Mutating a minibinder against NAD(P)H-hydrate epimerase

The target, NAD(P)H-hydrate epimerase from Xenopus tropicalis: GAAMERGLRYLSQEEAQAVDEELFNEYRFSVDQLMELAGLSCAVAITKAYPVSSFTSNLPTVLVVCGPGNNGGDGLVCARHLKLFKGYEPAIHYPKRPNKTLFENLTTQCQKMDIPFVSEFPSEPEVIDGAYNLVVDAVFGFSFKGAVREPFGNILSTLKRVTVPIASVDIPSGWDVEKGNPEGIQPDMLISLTAPKQSAVHFTGRYHFLGGRFVPKALEKKYSLNLPPYPGTECVQKLP

The starting binder, 80 residues long: LDFMKKLMDPNGTGSSSLIFAMKFRYAEIKAELLRKKREEGISAERVEEILKETKEEFLKIHLKETGGKDLERMLLFANE

Computed backbone of the complex, before any changes:
Amino acid sequence: GAAMERGLRYLSQEEAQAVDEELFNEYRFSVDQLMELAGLSCAVAITKAYPVSSFTSNLPTVLVVCGPGNNGGDGLVCARHLKLFKGYEPAIHYPKRPNKTLFENLTTQCQKMDIPFVSEFPSEPEVIDGAYNLVVDAVFGFSFKGAVREPFGNILSTLKRVTVPIASVDIPSGWDVEKGNPEGIQPDMLISLTAPKQSAVHFTGRYHFLGGRFVPKALEKKYSLNLPPYPGTECVQKLP
Amino acid sequence: LDFMKKLMDPNGTGSSSLIFAMKFRYAEIKAELLRKKREEGISAERVEEILKETKEEFLKIHLKETGGKDLERMLLFANE
Repeated sequence: GAAMERGLRYLSQEEAQAVDEELFNEYRFSVDQLMELAGLSCAVAITKAYPVSSFTSNLPTVLVVCGPGNNGGDGLVCARHLKLFKGYEPAIHYPKRPNKTLFENLTTQCQKMDIPFVSEFPSEPEVIDGAYNLVVDAVFGFSFKGAVREPFGNILSTLKRVTVPIASVDIPSGWDVEKGNPEGIQPDMLISLTAPKQSAVHFTGRYHFLGGRFVPKALEKKYSLNLPPYPGTECVQKLP
Repeated sequence: LDFMKKLMDPNGTGSSSLIFAMKFRYAEIKAELLRKKREEGISAERVEEILKETKEEFLKIHLKETGGKDLERMLLFANE
């Protein structure tokens, strides 16, 4: 689109890691700070793409599938904000939980806010289509490398066959961060965080959003990110 | 109620869990009924009757188990 042609950078995995490390090491953001802003961005972007009124269900249910790393944390934050935004009913599938205080605290927050955790993931896509109105893919982000490990291989295989929309956080899970994956899931929505990654050129769904409105001007200039201006005080922007 | 225990993470509790478990079970029943309609010839009218009865039974269970807590949300589900 026009943003790509006018210089919005789609980052390599190495560049995304370098930007992330600089936010921590030079700008002294914490993981908690960036994750809260990222997850809020995801929740807000979802409300813009799929307002409550757009669902045929009177009680729209959103399945948030969380991976074992920071992308899963973004998913937990997203679910928590969706619960606070009246009209969405999030449920969380979190099969592999890291033994770290950050993720334990996020889990406790969701539990205390009466967000259901679903211990099993159905193998039949029609059960997902009947139980949920939207799936949030928060399994793997820009740091994903190598083979997909179980149970996530089976989860992604099932998600390829669902008919409800999938909103992917940062990267469609199972895609190579730079090259994509034509045999992978094909989400209806992609929420790029900080800046899009190179694989985003292969995204063909209806809604591409940019979130994570925390990039300092000097960092944007250093990496020539050329981010489009965010409208006013919005934490997200739709990309063409 | 046994479906709730098997479906839900033991650390995930609260009033939303029962409504969610009922929605999930409803989806399972619907998928099985649609398979029977396709393969065994039960009528579309019979499928809709069973699904309506299922929601009515879930509403009764919800009222019994919760005393009417979250009734507004339960009615939103039941009237879909």

The site has three parts. A target loop around Phe117 and Ser119 offers backbone hydrogen bonds to binder residues 7 and 9. A largely nonpolar patch, including target Ala91, Pro116, Val127 and Tyr132, receives binder helix 2. Target Ser57 to Leu59, with Lys83 and Glu89, meet binder helix 4 and the tail after it.

All structures and outcomes here are computed rather than measured, so read every effect on binding as a prediction. Each trial mutates the reference, meaning the best design so far, and is compared with it.

Trial 1. Binder Ala27, in helix 2, rests against target Gly130 and Ala131. What happens to binding with A27Y?

Result: Predicted binding stays put, and the reference is unchanged. Tyr27 meets the same target residues, which suggests there is room for a ring but little reward for it.

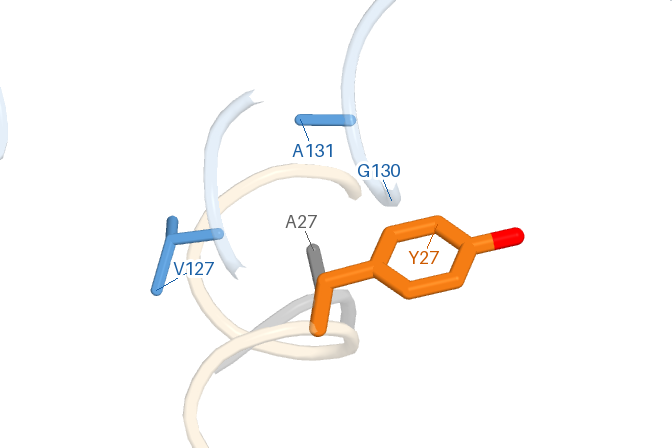
A27Y beside target Val127, Gly130 and Ala131, with the old side chain gray, the new one orange and the target's residues blue. Dashes in these pictures mark polar contacts in a single prediction; the text follows the consensus of the predictions, so the two can differ.

Trial 2. In binder helix 2, Ser16 hydrogen-bonds to target Lys83 and Asp114, while Lys23 only grazes the target. Does S16Q/K23R strengthen, weaken or preserve binding?

Result: Preserves it, by this estimate, and the pair is not kept. Gln16 holds target Lys83 but gives up Asp114 and Pro116, while Arg23 reaches target Thr61. The losses and the gain may offset each other.

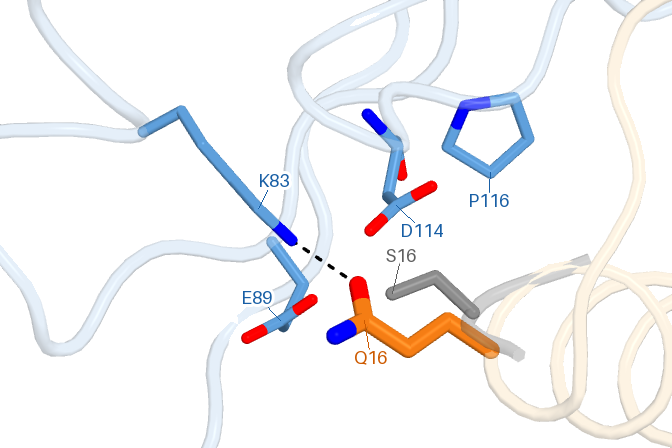
S16Q with target Lys83, Glu89, Asp114 and Pro116.

Trial 3. Binder Asp9, in the loop after helix 1, forms a salt bridge with target Arg97 and a backbone hydrogen bond with Phe117. Should you expect D9V to leave binding intact, or change it?

Result: Change it, for the worse in the model, so Asp9 stays. Valine makes neither bond, and binder Leu7 loses its hydrogen bonds to target Ser119. The carboxylate probably helps hold this whole stretch against the target.

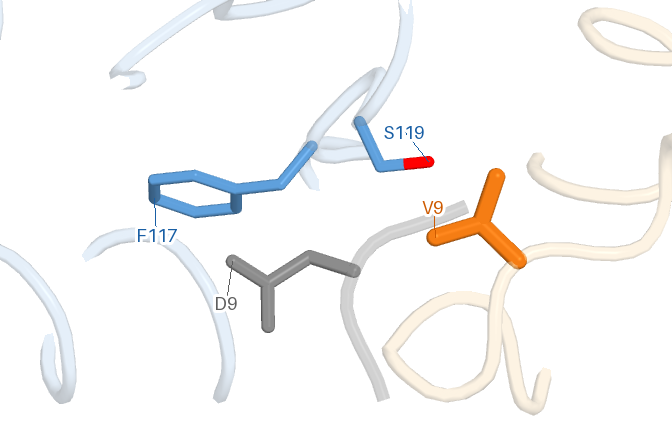
D9V near target Phe117 and Ser119, with the old binder laid onto the new pose.

Trial 4. Binder Asn11 in the loop and Lys23 in helix 2 make only faint contact, while Leu76 in helix 4 leans on target Asn58 and Leu59. How does binding respond to N11S/K23F/L76D?

Result: Predicted binding decreases sharply, and the set is dropped. The binder can no longer be placed reliably, so there are no contacts to interpret. A charge beside target Leu59 could be costly, but no mutation can be singled out.

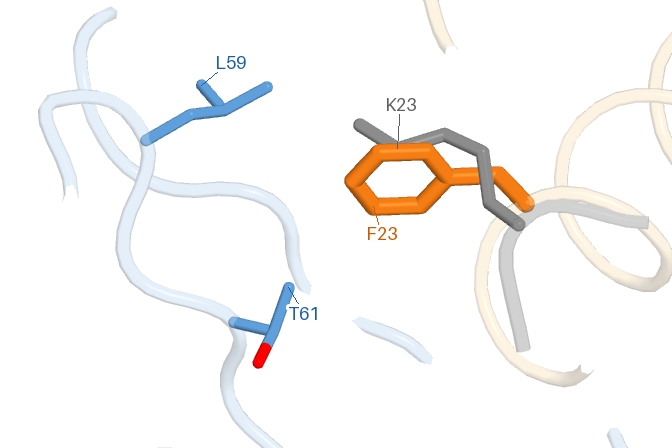
K23F near target Leu59 and Thr61, with the old binder laid onto the new pose.

Trial 5. Binder Lys6, in helix 1, skims target Ser119 and Glu120, and Lys23 skims target Thr61. Binder Arg73, in helix 4, pairs with target Glu89 near the like-charged Lys83. Is binding stronger, weaker or preserved with K6R/K23R/R73K?

Result: Much stronger, by this estimate, and this becomes the reference. Arg6 makes a salt bridge with target Glu120 and a hydrogen bond from its backbone to Ser119. Arg23 meets target Thr61, and Lys73 keeps the salt bridge while settling against target Leu59 and Glu89. The added charge pair and closer fit plausibly help, though their shares are unknown.

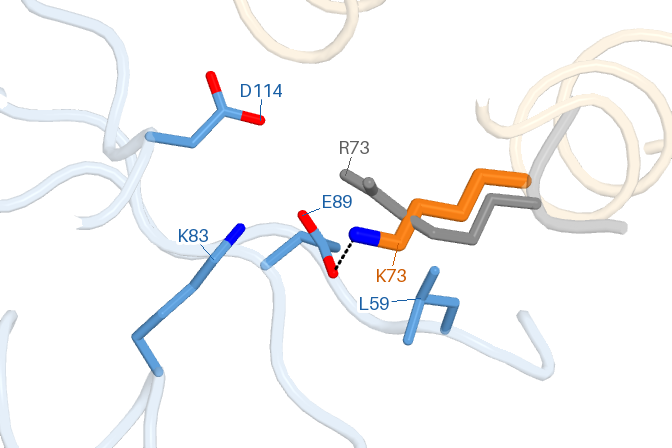
R73K with target Leu59, Lys83, Glu89 and Asp114.

Trial 6. Binder Leu7, ending helix 1, hydrogen-bonds through its backbone to target Ser119, and binder Met8 lies against target Val118. Would L7N/M8K leave binding intact, or change it?

Result: Change it, with a large predicted loss, and neither mutation is kept. Both new residues make only marginal contact, and position 7 loses its hydrogen bonds. Nonpolar side chains here may help position the backbone.

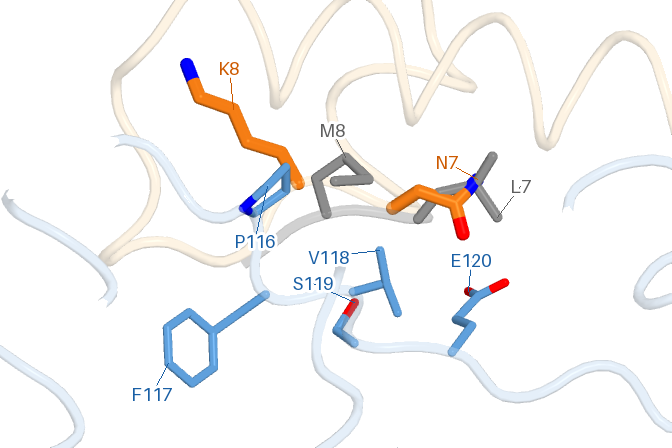
L7N/M8K along target Pro116 to Glu120.

Trial 7. Binder loop residue Gly12 has no lasting target contact, and Ser16 now hydrogen-bonds to target Asp114 and touches Pro116. What does G12S/S16Q do to binding?

Result: Predicted binding increases, and both mutations are carried forward. Ser12 hydrogen-bonds to the backbone of target Phe117, although Gln16 hardly engages and binder Arg6 loses its salt bridge. Since S16Q brings no gain alongside K23R in trial 2, Ser12 is the likelier contributor, but it is not tested alone.

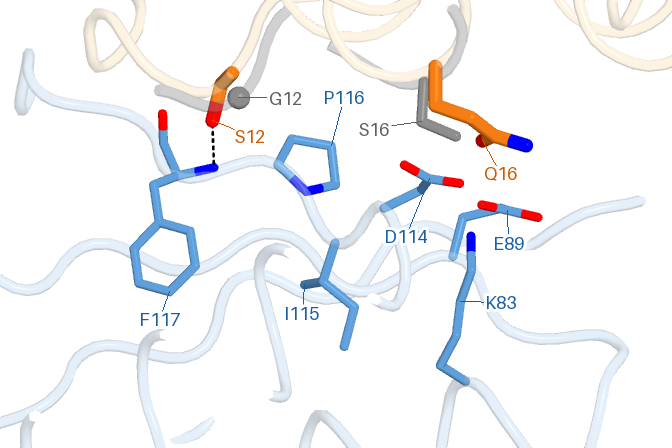
G12S/S16Q with target Lys83, Glu89 and Asp114 to Phe117.

Trial 8. Binder Asp9 holds target Arg97 and Phe117, Gln16 sits loosely near target Glu89 and Asp114, and Ala27 touches target Val127, Gly130 and Ala131. Does D9V/Q16E/A27V strengthen, weaken or preserve binding?

Result: Weakens it greatly, by this estimate, and the reference stands. No dependable bound arrangement emerges. D9V is unfavorable by itself, and Glu16 might add repulsion from the target's nearby acids. The effect of Val27 is unknown.

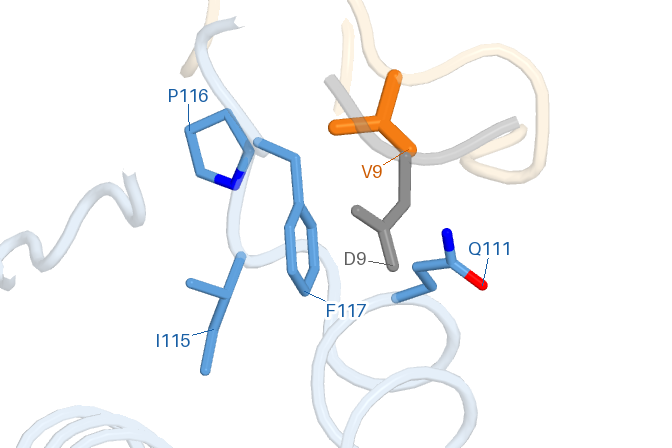
D9V near target Gln111, Ile115, Pro116 and Phe117, with the old binder laid onto the new pose.

Trial 9. In the binder loop, Met8 touches target Val118 and Asp9 pairs with target Arg97. Should you expect M8Y/D9L to alter binding or leave it alone?

Result: Alter it, much for the worse in the prediction, so both are discarded. Tyr8 finds no stable partner. Leu9 lies along target Phe117 to Ser119, but the salt bridge and the backbone hydrogen bonds of binder residues 7 and 9 vanish. Nonpolar contact seems a poor substitute for them.

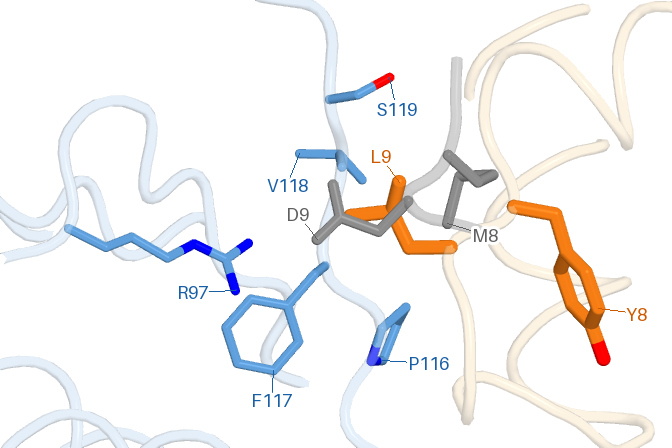
M8Y/D9L with target Arg97 and Pro116 to Ser119.

Trial 10. Binder Phe20, in helix 2, sits among target Thr61, Glu89, Pro90, Ala91, Pro116 and Tyr132. What happens to binding with F20M?

Result: Computed binding increases, and Met20 joins the reference. It retains those contacts except Glu89 and Pro90, while binder Met8 gains target Pro116 and binder Leu76 gains target Asn58. A flexible chain may fit this patch more easily than a rigid ring, letting the rest of the binder settle.

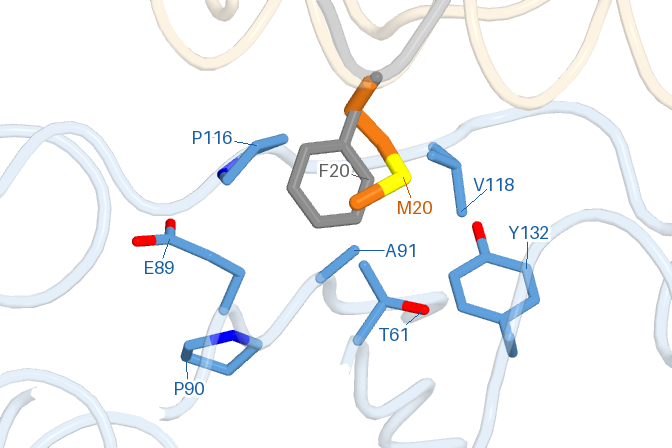
F20M with target Thr61, Glu89, Pro90, Ala91, Pro116, Val118 and Tyr132.

Trial 11. Binder Asp9 pairs with target Arg97, whereas binder Asp70, in the loop before helix 4, lies near the like-charged target Asp114. Is binding strengthened, weakened or preserved by D9A/D70V?

Result: Weakened, by this estimate, and neither is kept. Ala9 retains the backbone bond to target Phe117 but cannot form the salt bridge, and Val70 makes no persistent contact. Losing the bridge probably outweighs any relief from repulsion, consistent with the other Asp9 replacements.

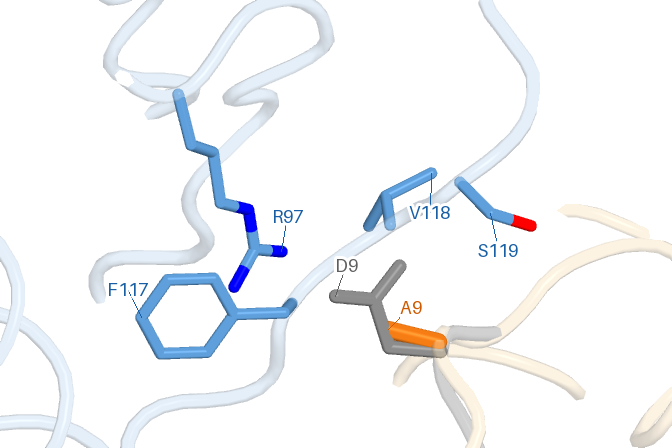
D9A with target Arg97, Phe117, Val118 and Ser119.

Trial 12. Binder Phe24, in helix 2, contacts target Glu120, Pro122 and Val127. Would F24W leave binding intact, or change it?

Result: Leave it intact, as modelled, and the reference stands. Trp24 also reaches target Val118 and Tyr132, but binder Met8 loses target Pro116, among other shifts. The extra bulk apparently brings no net benefit.

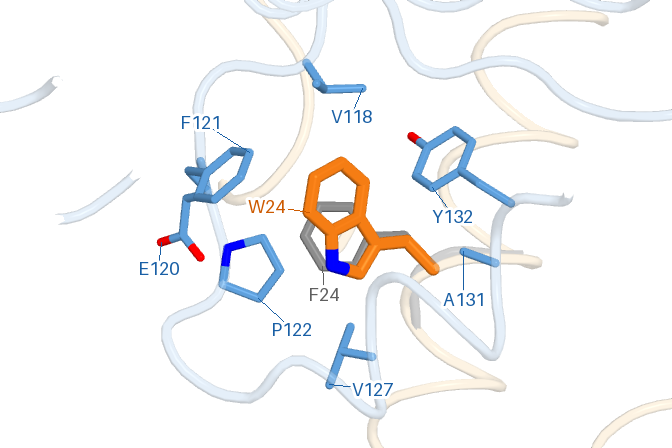
F24W with target Val118, Glu120, Phe121, Pro122, Val127, Ala131 and Tyr132.

Trial 13. Binder Phe24 therefore still faces target Glu120, Pro122 and Val127. How does binding respond to F24I?

Result: Predicted binding increases slightly, and Ile24 is carried forward. It trades those contacts for target Val118. A compact side chain may sit more comfortably, but the contacts do not clearly explain the gain.

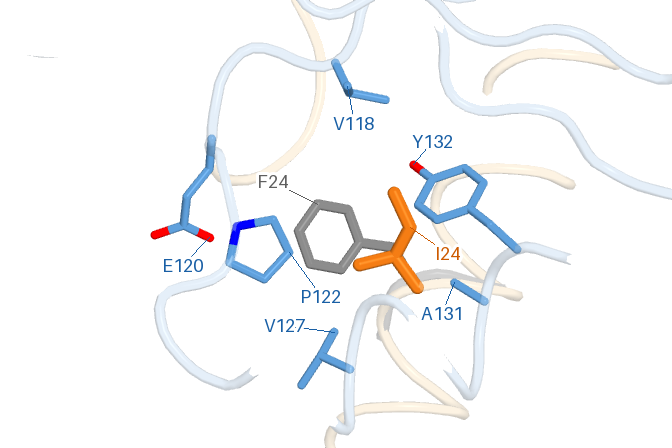
F24I with target Val118, Glu120, Pro122, Val127, Ala131 and Tyr132.

Trial 14. In binder helix 2, Gln16 now hydrogen-bonds to target Lys83, and Ser17 brushes target Pro116. Does Q16I/S17A strengthen, weaken or preserve binding?

Result: Preserves it, by this estimate, and the pair is not adopted. Ile16 exchanges the hydrogen bond for contact with target Asp114 and Pro116, while Ala17 remains peripheral. Position 16 seems to accept either kind of interaction.

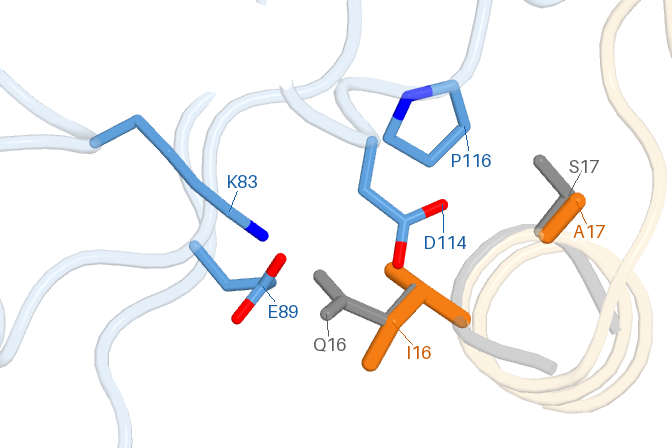
Q16I/S17A with target Lys83, Glu89, Asp114 and Pro116.

Trial 15. Binder Lys73, in helix 4, touches target Leu59 and forms a salt bridge with Glu89. Should you expect K73R to leave binding intact, or change it?

Result: Leave it intact, the prediction says, so Lys73 stays. Arginine loses target Leu59 but keeps the bridge, so either positive residue appears to serve. This hints that the gain in trial 5 owes more to K6R, perhaps with K23R, although the surrounding sequence now differs.

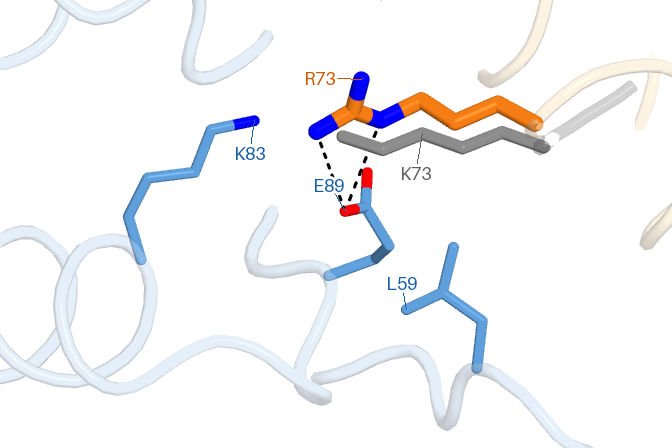
K73R with target Leu59, Lys83 and Glu89.

The best design overall comes from trial 13. It carries K6R/G12S/S16Q/F20M/K23R/F24I/R73K and is predicted to bind far better than the start, with a confidently modelled interface.

Its sequence: LDFMKRLMDPNSTGSQSLIMAMRIRYAEIKAELLRKKREEGISAERVEEILKETKEEFLKIHLKETGGKDLEKMLLFANE

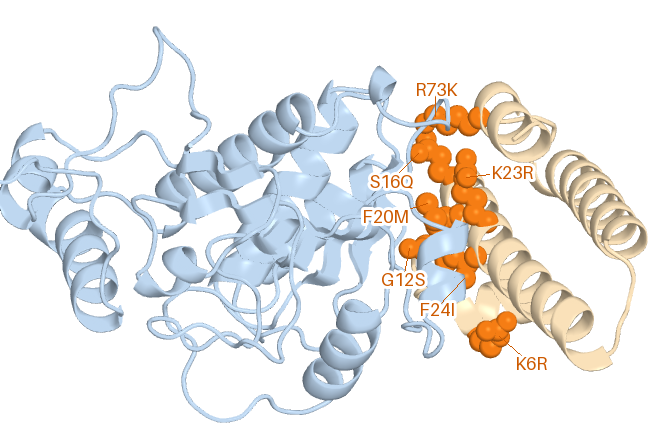
The whole final complex, with the target pale blue, the binder pale orange and the side chains that differ from the start as orange spheres.

Against this target, the predictions favor keeping binder residues 6 to 12 hydrogen-bonded along target Phe117 to Glu120. Asp9, facing target Arg97, has the clearest support, since every variant lacking it fares worse. Nonpolar Leu7 and Met8 also look worth keeping. Arg6 by target Glu120 and Ser12 by target Phe117 belong to improved designs, though neither is tested alone.

On binder helix 2, the predictions favor medium-sized nonpolar side chains: methionine at 20 and, narrowly, isoleucine at 24. Arg23 lies against target Thr61, position 16 tolerates serine, glutamine or isoleucine, and larger rings at 24 or 27 add nothing. On helix 4, the favored designs keep a positive charge at 73 for target Glu89 and leucine at 76 for target Leu59. Avoid removing the charge at 9 or making both 7 and 8 polar, and be wary of acids at 16 or 76 and phenylalanine at 23, which appear only in combinations with far weaker predicted binding.